How can a binder settle on a surface where acidic side chains, a few lysines and exposed aromatic rings lie side by side? It has to cover the rings while compensating any polar group that it shields from water. That is the problem posed by this site on archease, an archaeal protein, and the binder here is a nanobody (VHH).

Target sequence: MRLSDKEEQEKRFKFLEHTADAYIEARGESLEEAYANAAIAMFQVMTETSKVEPKTEESIEVEGKDLSSLLYSWLEELLVRHEIKNRLYSKFHIEIIEAQRESYRLKAKIYGEDFNSKKHPSKTEVKAVTFHMMEIDQSGDQNRIRFVLDL

Starting nanobody: EVQLVESGGGLVQPGGSLRLSCAASGRIDSILEEAWYRQAPGKGRELVAGITKAGRTYYADSVKGRFTISRDNAKNTLYLQMNSLRPEDTAVYYCVAFVRILRRGSVRLAELEEYWGQGTLVTVSS

Co-folded model of the target and the binder:
């Protein structure tokens, strides 16, 4: 990864110290951007996202009773689609995160391509999304998300 | 559509042990993650321990090394073994199951539902 690519990645997310799992901090000027950057980080654990072409578009819609449950539902649905379709994703356009009467809804377009073992490095398998140490902080200038993935 | 029933709470002296149980029934094969939370008087509900569908466990820092979460798949029962109990562990303990629900309409919608037990009181006092 080039130095300029590393600087751009760190504006979006970084990996925090953890002994056995991936502990991720993602940021964005909007909540939608932060959630999209969380998704990029999850796929960066599994492959090199710069080598995943955003060829195929999929529509995705998820819901959760609060922002933490919404984040969980978002990442879990992405992981399920990855596993079922054998597809990697590298671009995530969240159209909106909106409050409903008793929940939050997220609508997005996601972009990727079928896994190709000669093109896409297999880094680390993500076994599950967890609520462990999950935080969503909107108190500062940016939206900050922290979460742990079970490897 | 998932029902959870906790048991095993009670009064115990500091340094003692208790084992909490949470029996699950209903559509349990759609559970993604299970956890124990606790709520002390006058405080918010906090995560104590969790277990993923794959069996990976995790713990709040305040209970690491003292508490063990486990699951008996044959009995569909979640356990929390609590050792070296302290007065600050006094709380109502709740089990929770997180379930992925797929709703079908013009667009596939995935949502996360939570199912909570009624809670069981643990009091650590001399």
């Amino acid at each position: 990864m080039r130095l300029s690519d590393k600087e751009e990645q760190e504006k979006r997310f970084k990996f925090l110290e953890h002994t056995a799992d991936a502990y991720i901090e993602a940021r964005g000027e909007s909540l939608e951007e932060a959630y999209a950057n969380a998704a990029i980080a999850m796929f960066q654990v599994m492959t090199e996202t710069s080598k995943v072409e955003p060829k195929t578009e999929e529509s995705i819609e998820v819901e959760g009773k609060d922002l933490s449950s919404l984040l969980y539902s978002w990442l879990e649905e992405l992981l399920v689609r990855h596993e079922i379709k054998n597809r990697l994703y590298s671009k995530f356009h969240i159209e909106i995160i909106e409050a409903q009467r008793e929940s939050y809804r997220l609508k997005a377009k996601i972009y990727g391509e079928d896994f190709n073992s000669k093109k896409h490095p297999s880094k680390t398998e993500v076994k599950a999304v967890t609520f462990h140490m999950m935080e969503i902080d909107q108190s500062g200038d940016q939206n900050r998300i922290r979460f742990v993935l079970d490897l | 559509e998932v029902q959870l029933v906790e048991s095993g709470g009670g009064l115990v002296q500091p340094g003692g042990s208790l084992r909490l149980s949470c029996a699950a029934s209903g559509r349990i094969d759609s559970i993604l993650e299970e956890a124990w939370y606790r709520q002390a008087p006058g405080k918010g509900r906090e995560l104590v321990a969790g277990i993923t569908k794959a069996g990976r466990t995790y713990y709040a820092d305040s209970v690491k090394g003292r508490f063990t979460i486990s699951r008996d798949n044959a009995k569909n029962t979640l356990y929390l073994q609590m050792n070296s109990l302290r007065p600050e562990d006094t709380a109502v303990y709740y089990c929770v199951a997180f379930v992925r629900i797929l709703r079908r309409g013009s667009v596939r919608l995935a949502e996360l539902e939570e199912y909570w037990g009624q809670g069981t009181l643990v009091t650590v006092s001399s």

Residues are numbered sequentially along each chain, not by an antibody scheme. All structures and outcomes here are computed by a model, and no binding has been measured. Each mutant is made from, and compared with, the best design so far, called the incumbent.

## Mutant 1

What does Y58R, in the binder's CDR2, do?

Prediction: The mutant is far less likely to bind, by the model, and the starting design stays. Binder Tyr58 rests against target His132, whereas with arginine no reliable complex emerges. A flexible, charged chain is probably a poor substitute for tyrosine's flat surface.

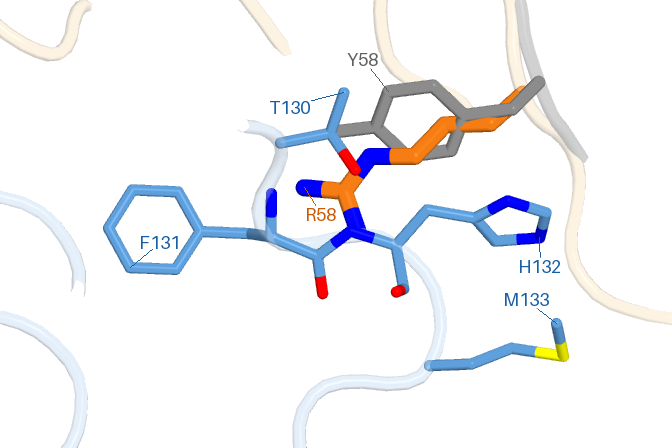
Y58R is overlaid on the earlier design's pose, with the old side chain gray, the new one orange and target residues Thr130 to Met133 blue. In every panel, a dashed line is a polar contact in that particular model; the text follows the consensus of the predictions, so the two can differ.

## Mutant 2

How do R108S and E114D fare together in CDR3?

Prediction: The pair is predicted to strengthen binding and is carried forward. Binder Arg108 forms a salt bridge with target Glu77 but lies near the target's positive Arg81, while Ser108 only grazes target Glu61. Binder Asp114 keeps the salt bridge to target Lys65, loses a hydrogen bond to Ser69 and no longer sits close to the negative Asp66. Both mutations may relieve repulsion, though neither can be credited alone.

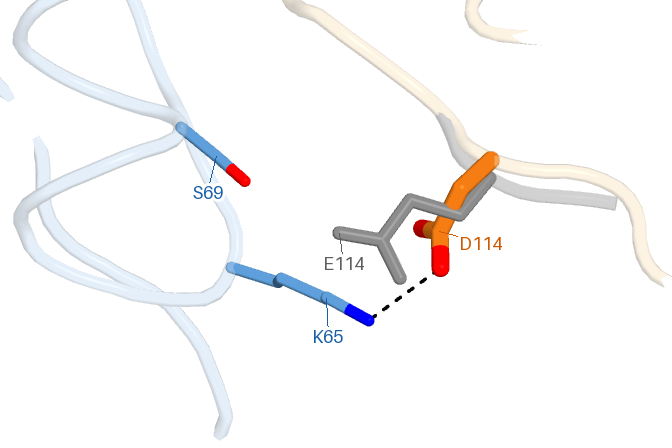
E114D is shown with target Lys65 and Ser69.

## Mutant 3

What follows from Y58A in CDR2?

Prediction: Binding is predicted to weaken greatly, so the incumbent holds. The model finds no convincing placement for the mutant, plausibly because a methyl group cannot replace the ring lying against target His132.

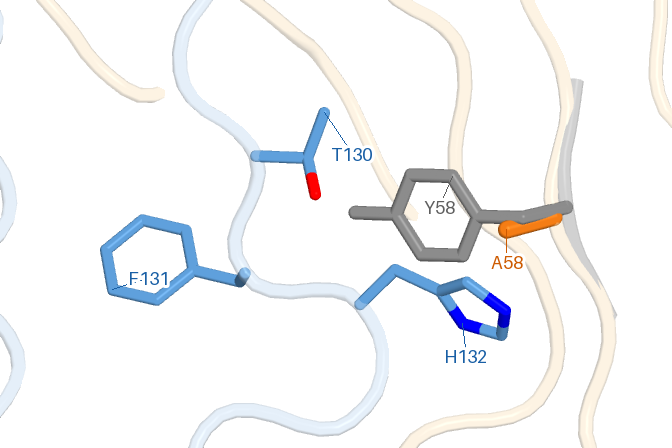
Y58A is overlaid on the earlier pose beside target Thr130, Phe131 and His132.

## Mutant 4

What does the CDR3 charge reversal E111K bring?

Prediction: By the model, this mutant is more likely to bind, and it becomes the incumbent. Binder Glu111 presses against target Glu63, putting two negative charges together. Lysine keeps the contact without a salt bridge, which suggests that the gain comes from removing repulsion.

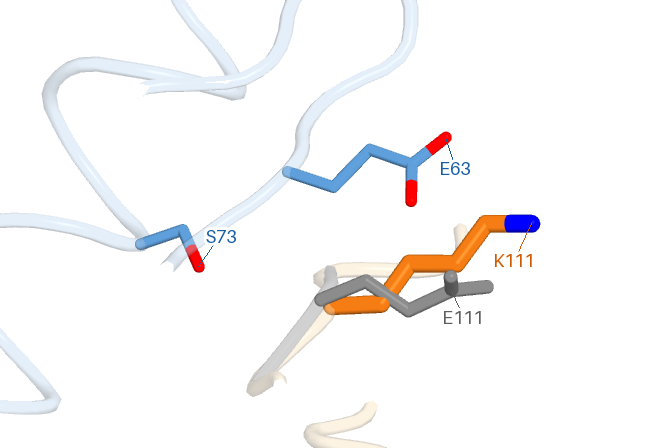
E111K appears with target Glu63 and Ser73.

## Mutant 5

How does A110L, also in CDR3, affect binding?

Prediction: It is predicted to weaken binding sharply and is dropped. Binder Ala110 touches target Glu77, and its backbone hydrogen-bonds to target Ser73 and to the backbones of Glu61 and Glu63. Leucine yields no dependable complex. Chains paired this closely probably leave little room for a larger side chain.

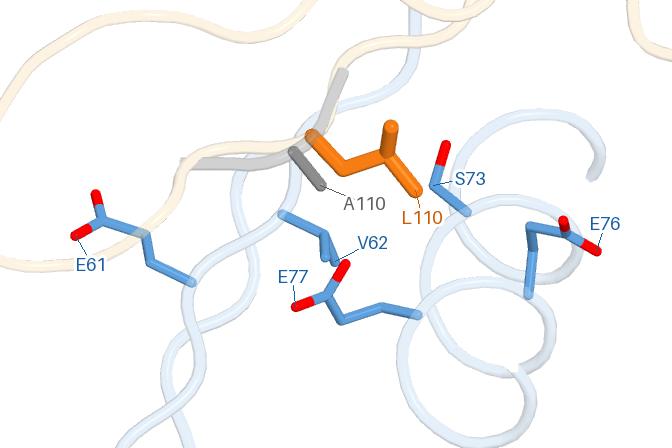
A110L is shown among target Glu61, Val62, Ser73, Glu76 and Glu77.

## Mutant 6

What happens with L112R in the same loop?

Prediction: The model makes binding far less likely, and Leu112 stays. This binder leucine nestles against target Ser69, Tyr72 and Phe131 while its backbone pairs with that of Glu63. The arginine mutant cannot be placed with confidence, perhaps because a long, charged chain fits this partly aromatic pocket poorly.

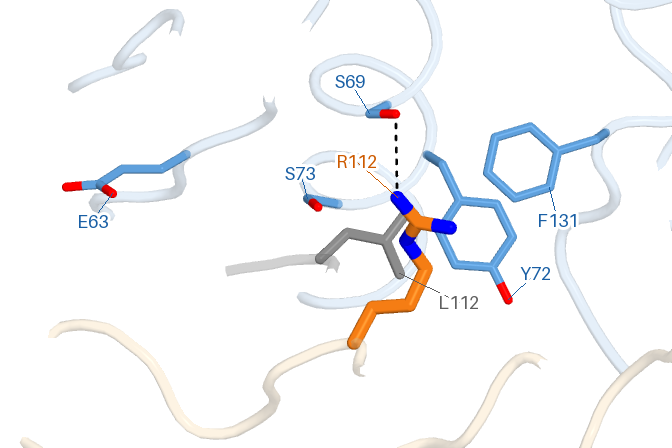
L112R is shown near target Ser69, Tyr72 and Phe131.

## Mutant 7

In CDR1, what is the effect of E33L?

Prediction: Much weaker binding is predicted, leaving the incumbent in place. Binder Glu33 lies against target Thr130 and hydrogen-bonds to Tyr72 and the backbone of Phe131. Leucine's side chain can make neither bond, which may be why no credible complex forms.

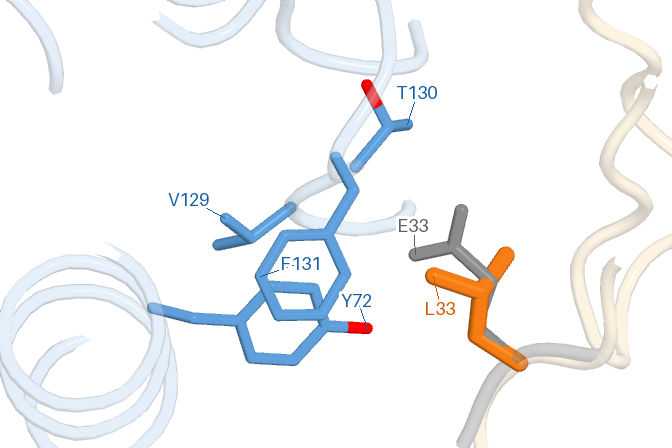
E33L is overlaid on the earlier pose with target Tyr72, Thr130 and Phe131.

## Mutant 8

Where does L109S in CDR3 leave the design?

Prediction: The mutant is about as likely to bind, by the model, and the incumbent keeps Leu109. Leucine spans target Glu61, Val62 and Glu63, while serine touches only Glu61. The hydrogen bond from binder Ala110 to target Ser73 also disappears. These contacts apparently contribute little.

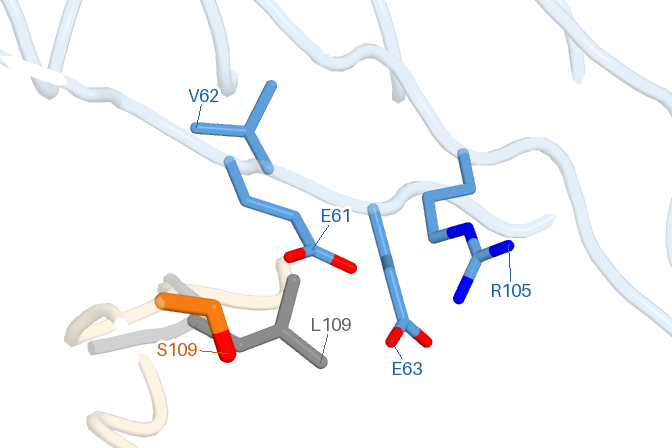
L109S appears beside target Glu61, Val62, Glu63 and Arg105.

## Mutant 9

How does Y58N fare in CDR2?

Prediction: This mutation is predicted to weaken binding severely and is discarded. In the incumbent, Tyr58 contacts target Thr130 and His132, but with asparagine the binder's position is uncertain. A small amide seems unable to stand in for tyrosine.

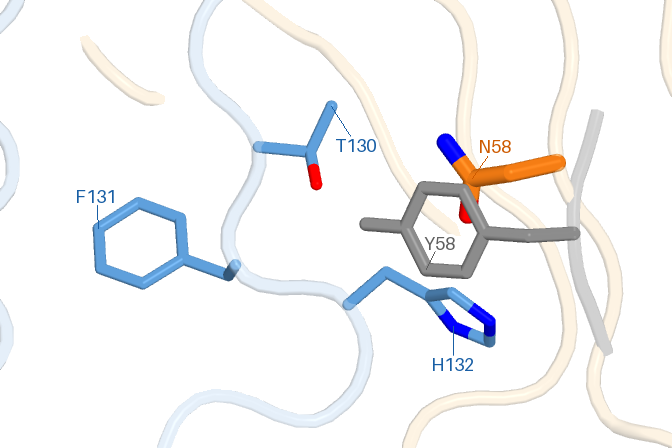
Y58N is shown with target Thr130, Phe131 and His132.

## Mutant 10

What comes of combining S108Q and L112W in CDR3?

Prediction: The double mutant is far less likely to bind in the model, and neither mutation is kept. Binder Ser108 only brushes target Glu61, while Leu112 sits among target Ser69, Tyr72 and Phe131. No trustworthy complex emerges for the mutant. Tryptophan may overfill the pocket, but the glutamine could share the blame.

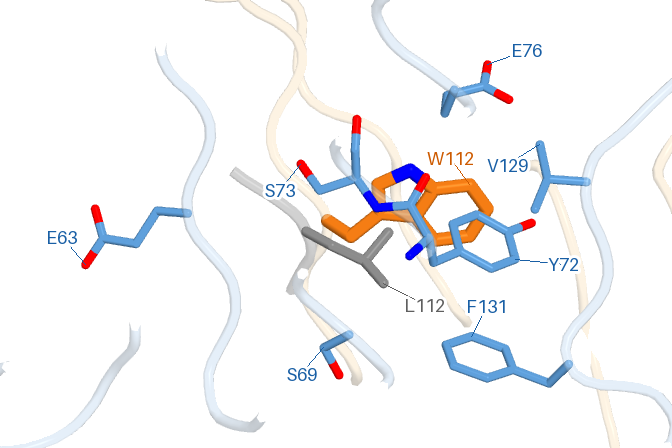
L112W is overlaid on the earlier pose near target Ser69, Tyr72, Ser73 and Phe131.

## Mutant 11

What does R100K do in CDR3?

Prediction: Binding is predicted to weaken, so the binder retains Arg100. Arginine forms a salt bridge with target Glu77 and leans on Val80. Lysine bridges to both Glu76 and Glu77, and rests on Glu76 instead of Val80. Arginine's shape and reach may matter more than an added charge pair.

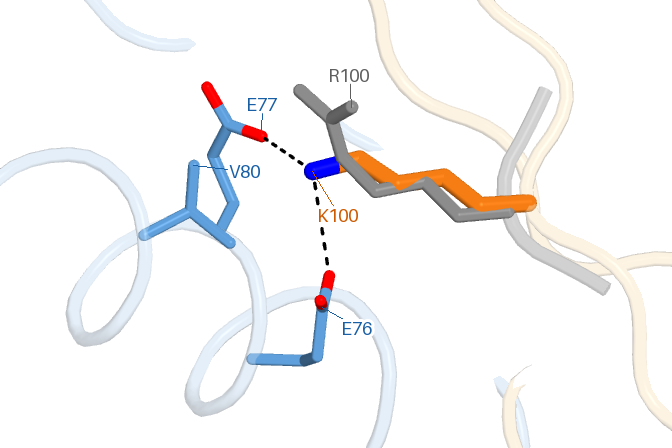
R100K appears with target Glu76, Glu77 and Val80.

## Mutant 12

How does the design respond to F98W in CDR3?

Prediction: It is more likely to bind, by the model, and this mutant takes over as incumbent. Both rings lie against target Phe131. With tryptophan, binder Glu33 also packs against Phe131, and binder Thr52 regains contact with target Thr130. The larger ring may help the whole patch fit more closely.

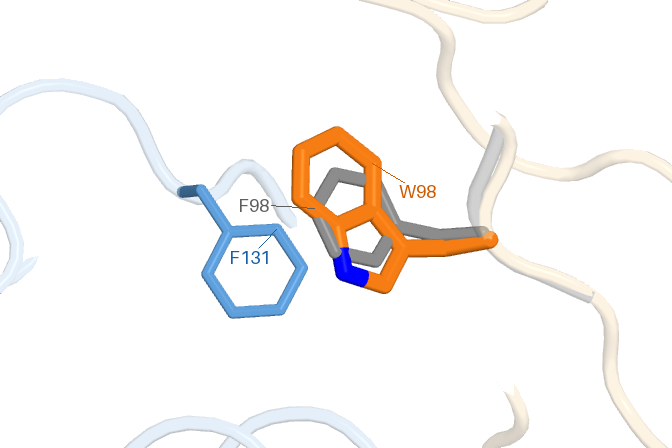
F98W is shown against target Phe131.

## Mutant 13

What results from Y58F in CDR2 together with K111R in CDR3?

Prediction: Together they are predicted to weaken binding greatly, and both are dropped. Binder Phe58 keeps the contact with target His132 and adds Thr130. Binder Arg111 stays against target Glu63 and gains a salt bridge to it, as does binder Arg103, while Ala110 loses touch with target Glu77. These contacts do not explain so large a decline. Tyrosine's hydroxyl may matter, but neither mutation is tested alone.

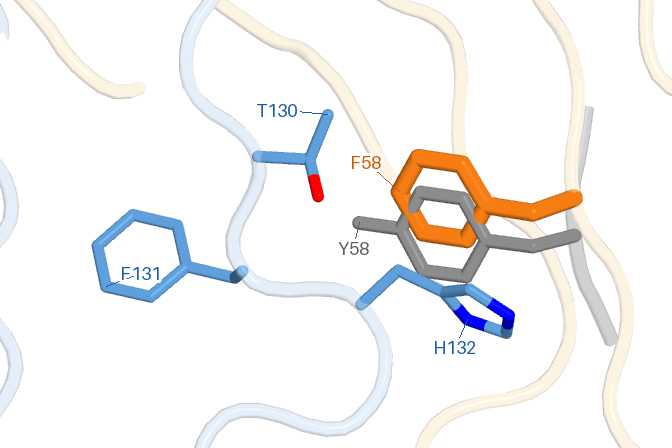
Y58F appears beside target Thr130, Phe131 and His132.

## Mutant 14

What is the effect of R100I in CDR3?

Prediction: Binding becomes far less likely, by the model, and the incumbent stands. No well-defined complex is found. Isoleucine is nonpolar like target Val80, but it cannot reproduce arginine's salt bridge to target Glu77, a probable reason for the loss.

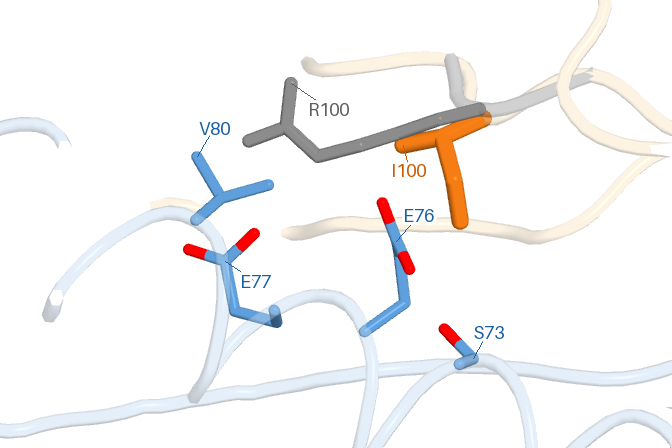
R100I is shown with target Ser73, Glu76, Glu77 and Val80.

## Mutant 15

What happens when R100I is paired with D114E?

Prediction: This pair is predicted to weaken binding sharply and is not kept. The incumbent's Arg100 and Asp114 bridge to target Glu77 and Lys65, respectively, whereas the mutant has no reliable placement. R100I alone suffices for a large loss, so the role of D114E is unclear.

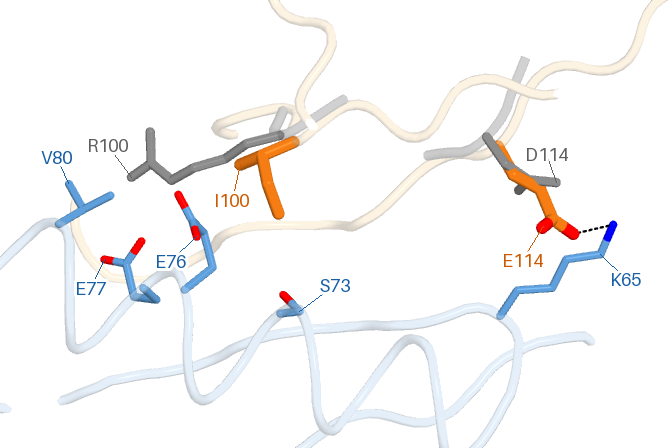
R100I and D114E appear with target Lys65, Glu76, Glu77 and Val80.

## Mutant 16

How do R56Y and Y58Q fare together in CDR2?

Prediction: The model rates the mutant far less likely to bind, and the incumbent remains. No convincing complex forms. Binder Arg56 makes salt bridges with target Asp21 and Asp150 that tyrosine cannot, and glutamine removes the ring facing target His132. Either loss, or both, could be responsible.

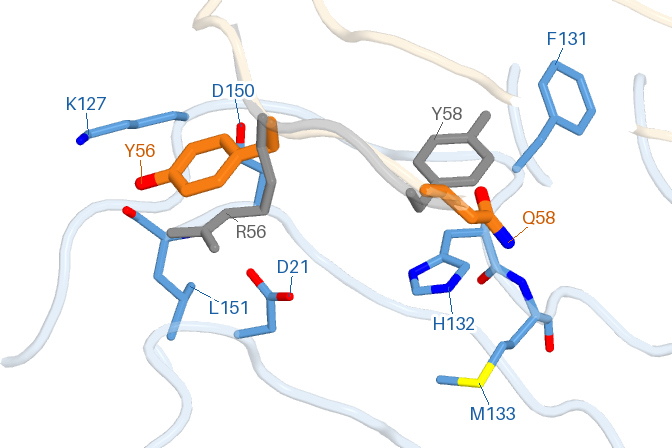
R56Y and Y58Q are overlaid on the earlier pose near target Asp21, His132 and Asp150.

## What this target wants

The best design carries R108S, E114D, E111K and F98W, and by the model it is far more likely to bind than the start.

Final nanobody: EVQLVESGGGLVQPGGSLRLSCAASGRIDSILEEAWYRQAPGKGRELVAGITKAGRTYYADSVKGRFTISRDNAKNTLYLQMNSLRPEDTAVYYCVAWVRILRRGSVSLAKLEDYWGQGTLVTVSS

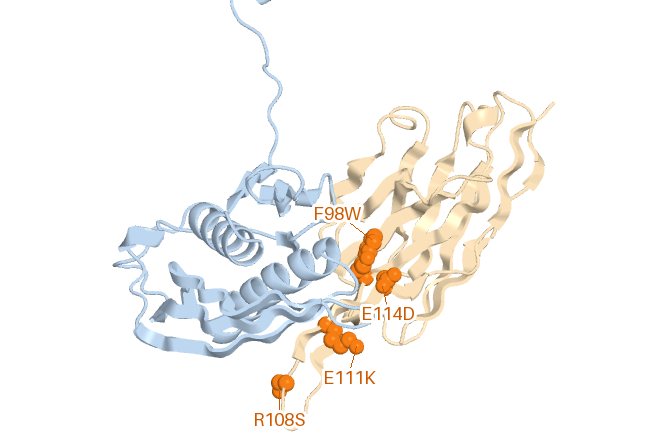
The final complex shows the target in pale blue and the binder in pale orange, with side chains that differ from the start as orange spheres.

Around target Tyr72, Phe131 and His132, the predictions favor a binder with hydrogen-bonding Glu33, aromatic Tyr58 and Trp98, and medium-sized, nonpolar Leu112. They also favor a small Ala110 where CDR3 pairs with the target backbone. Binder position 109 is more forgiving, accepting leucine or serine.

For the target's charges, the favored binder sets Arg100 against Glu77, Lys111 beside Glu63 and Asp114 against Lys65, although Asp114 is supported only jointly with the small, neutral Ser108. Binder Arg56 complements target Asp21 and Asp150 but is never changed alone.

The predictions argue against like charges facing each other, bulk at binder position 110, charge and perhaps bulk at 112, nonpolar replacements at 33 or 100, and replacing Tyr58. Extra salt bridges alone do not guarantee stronger predicted binding.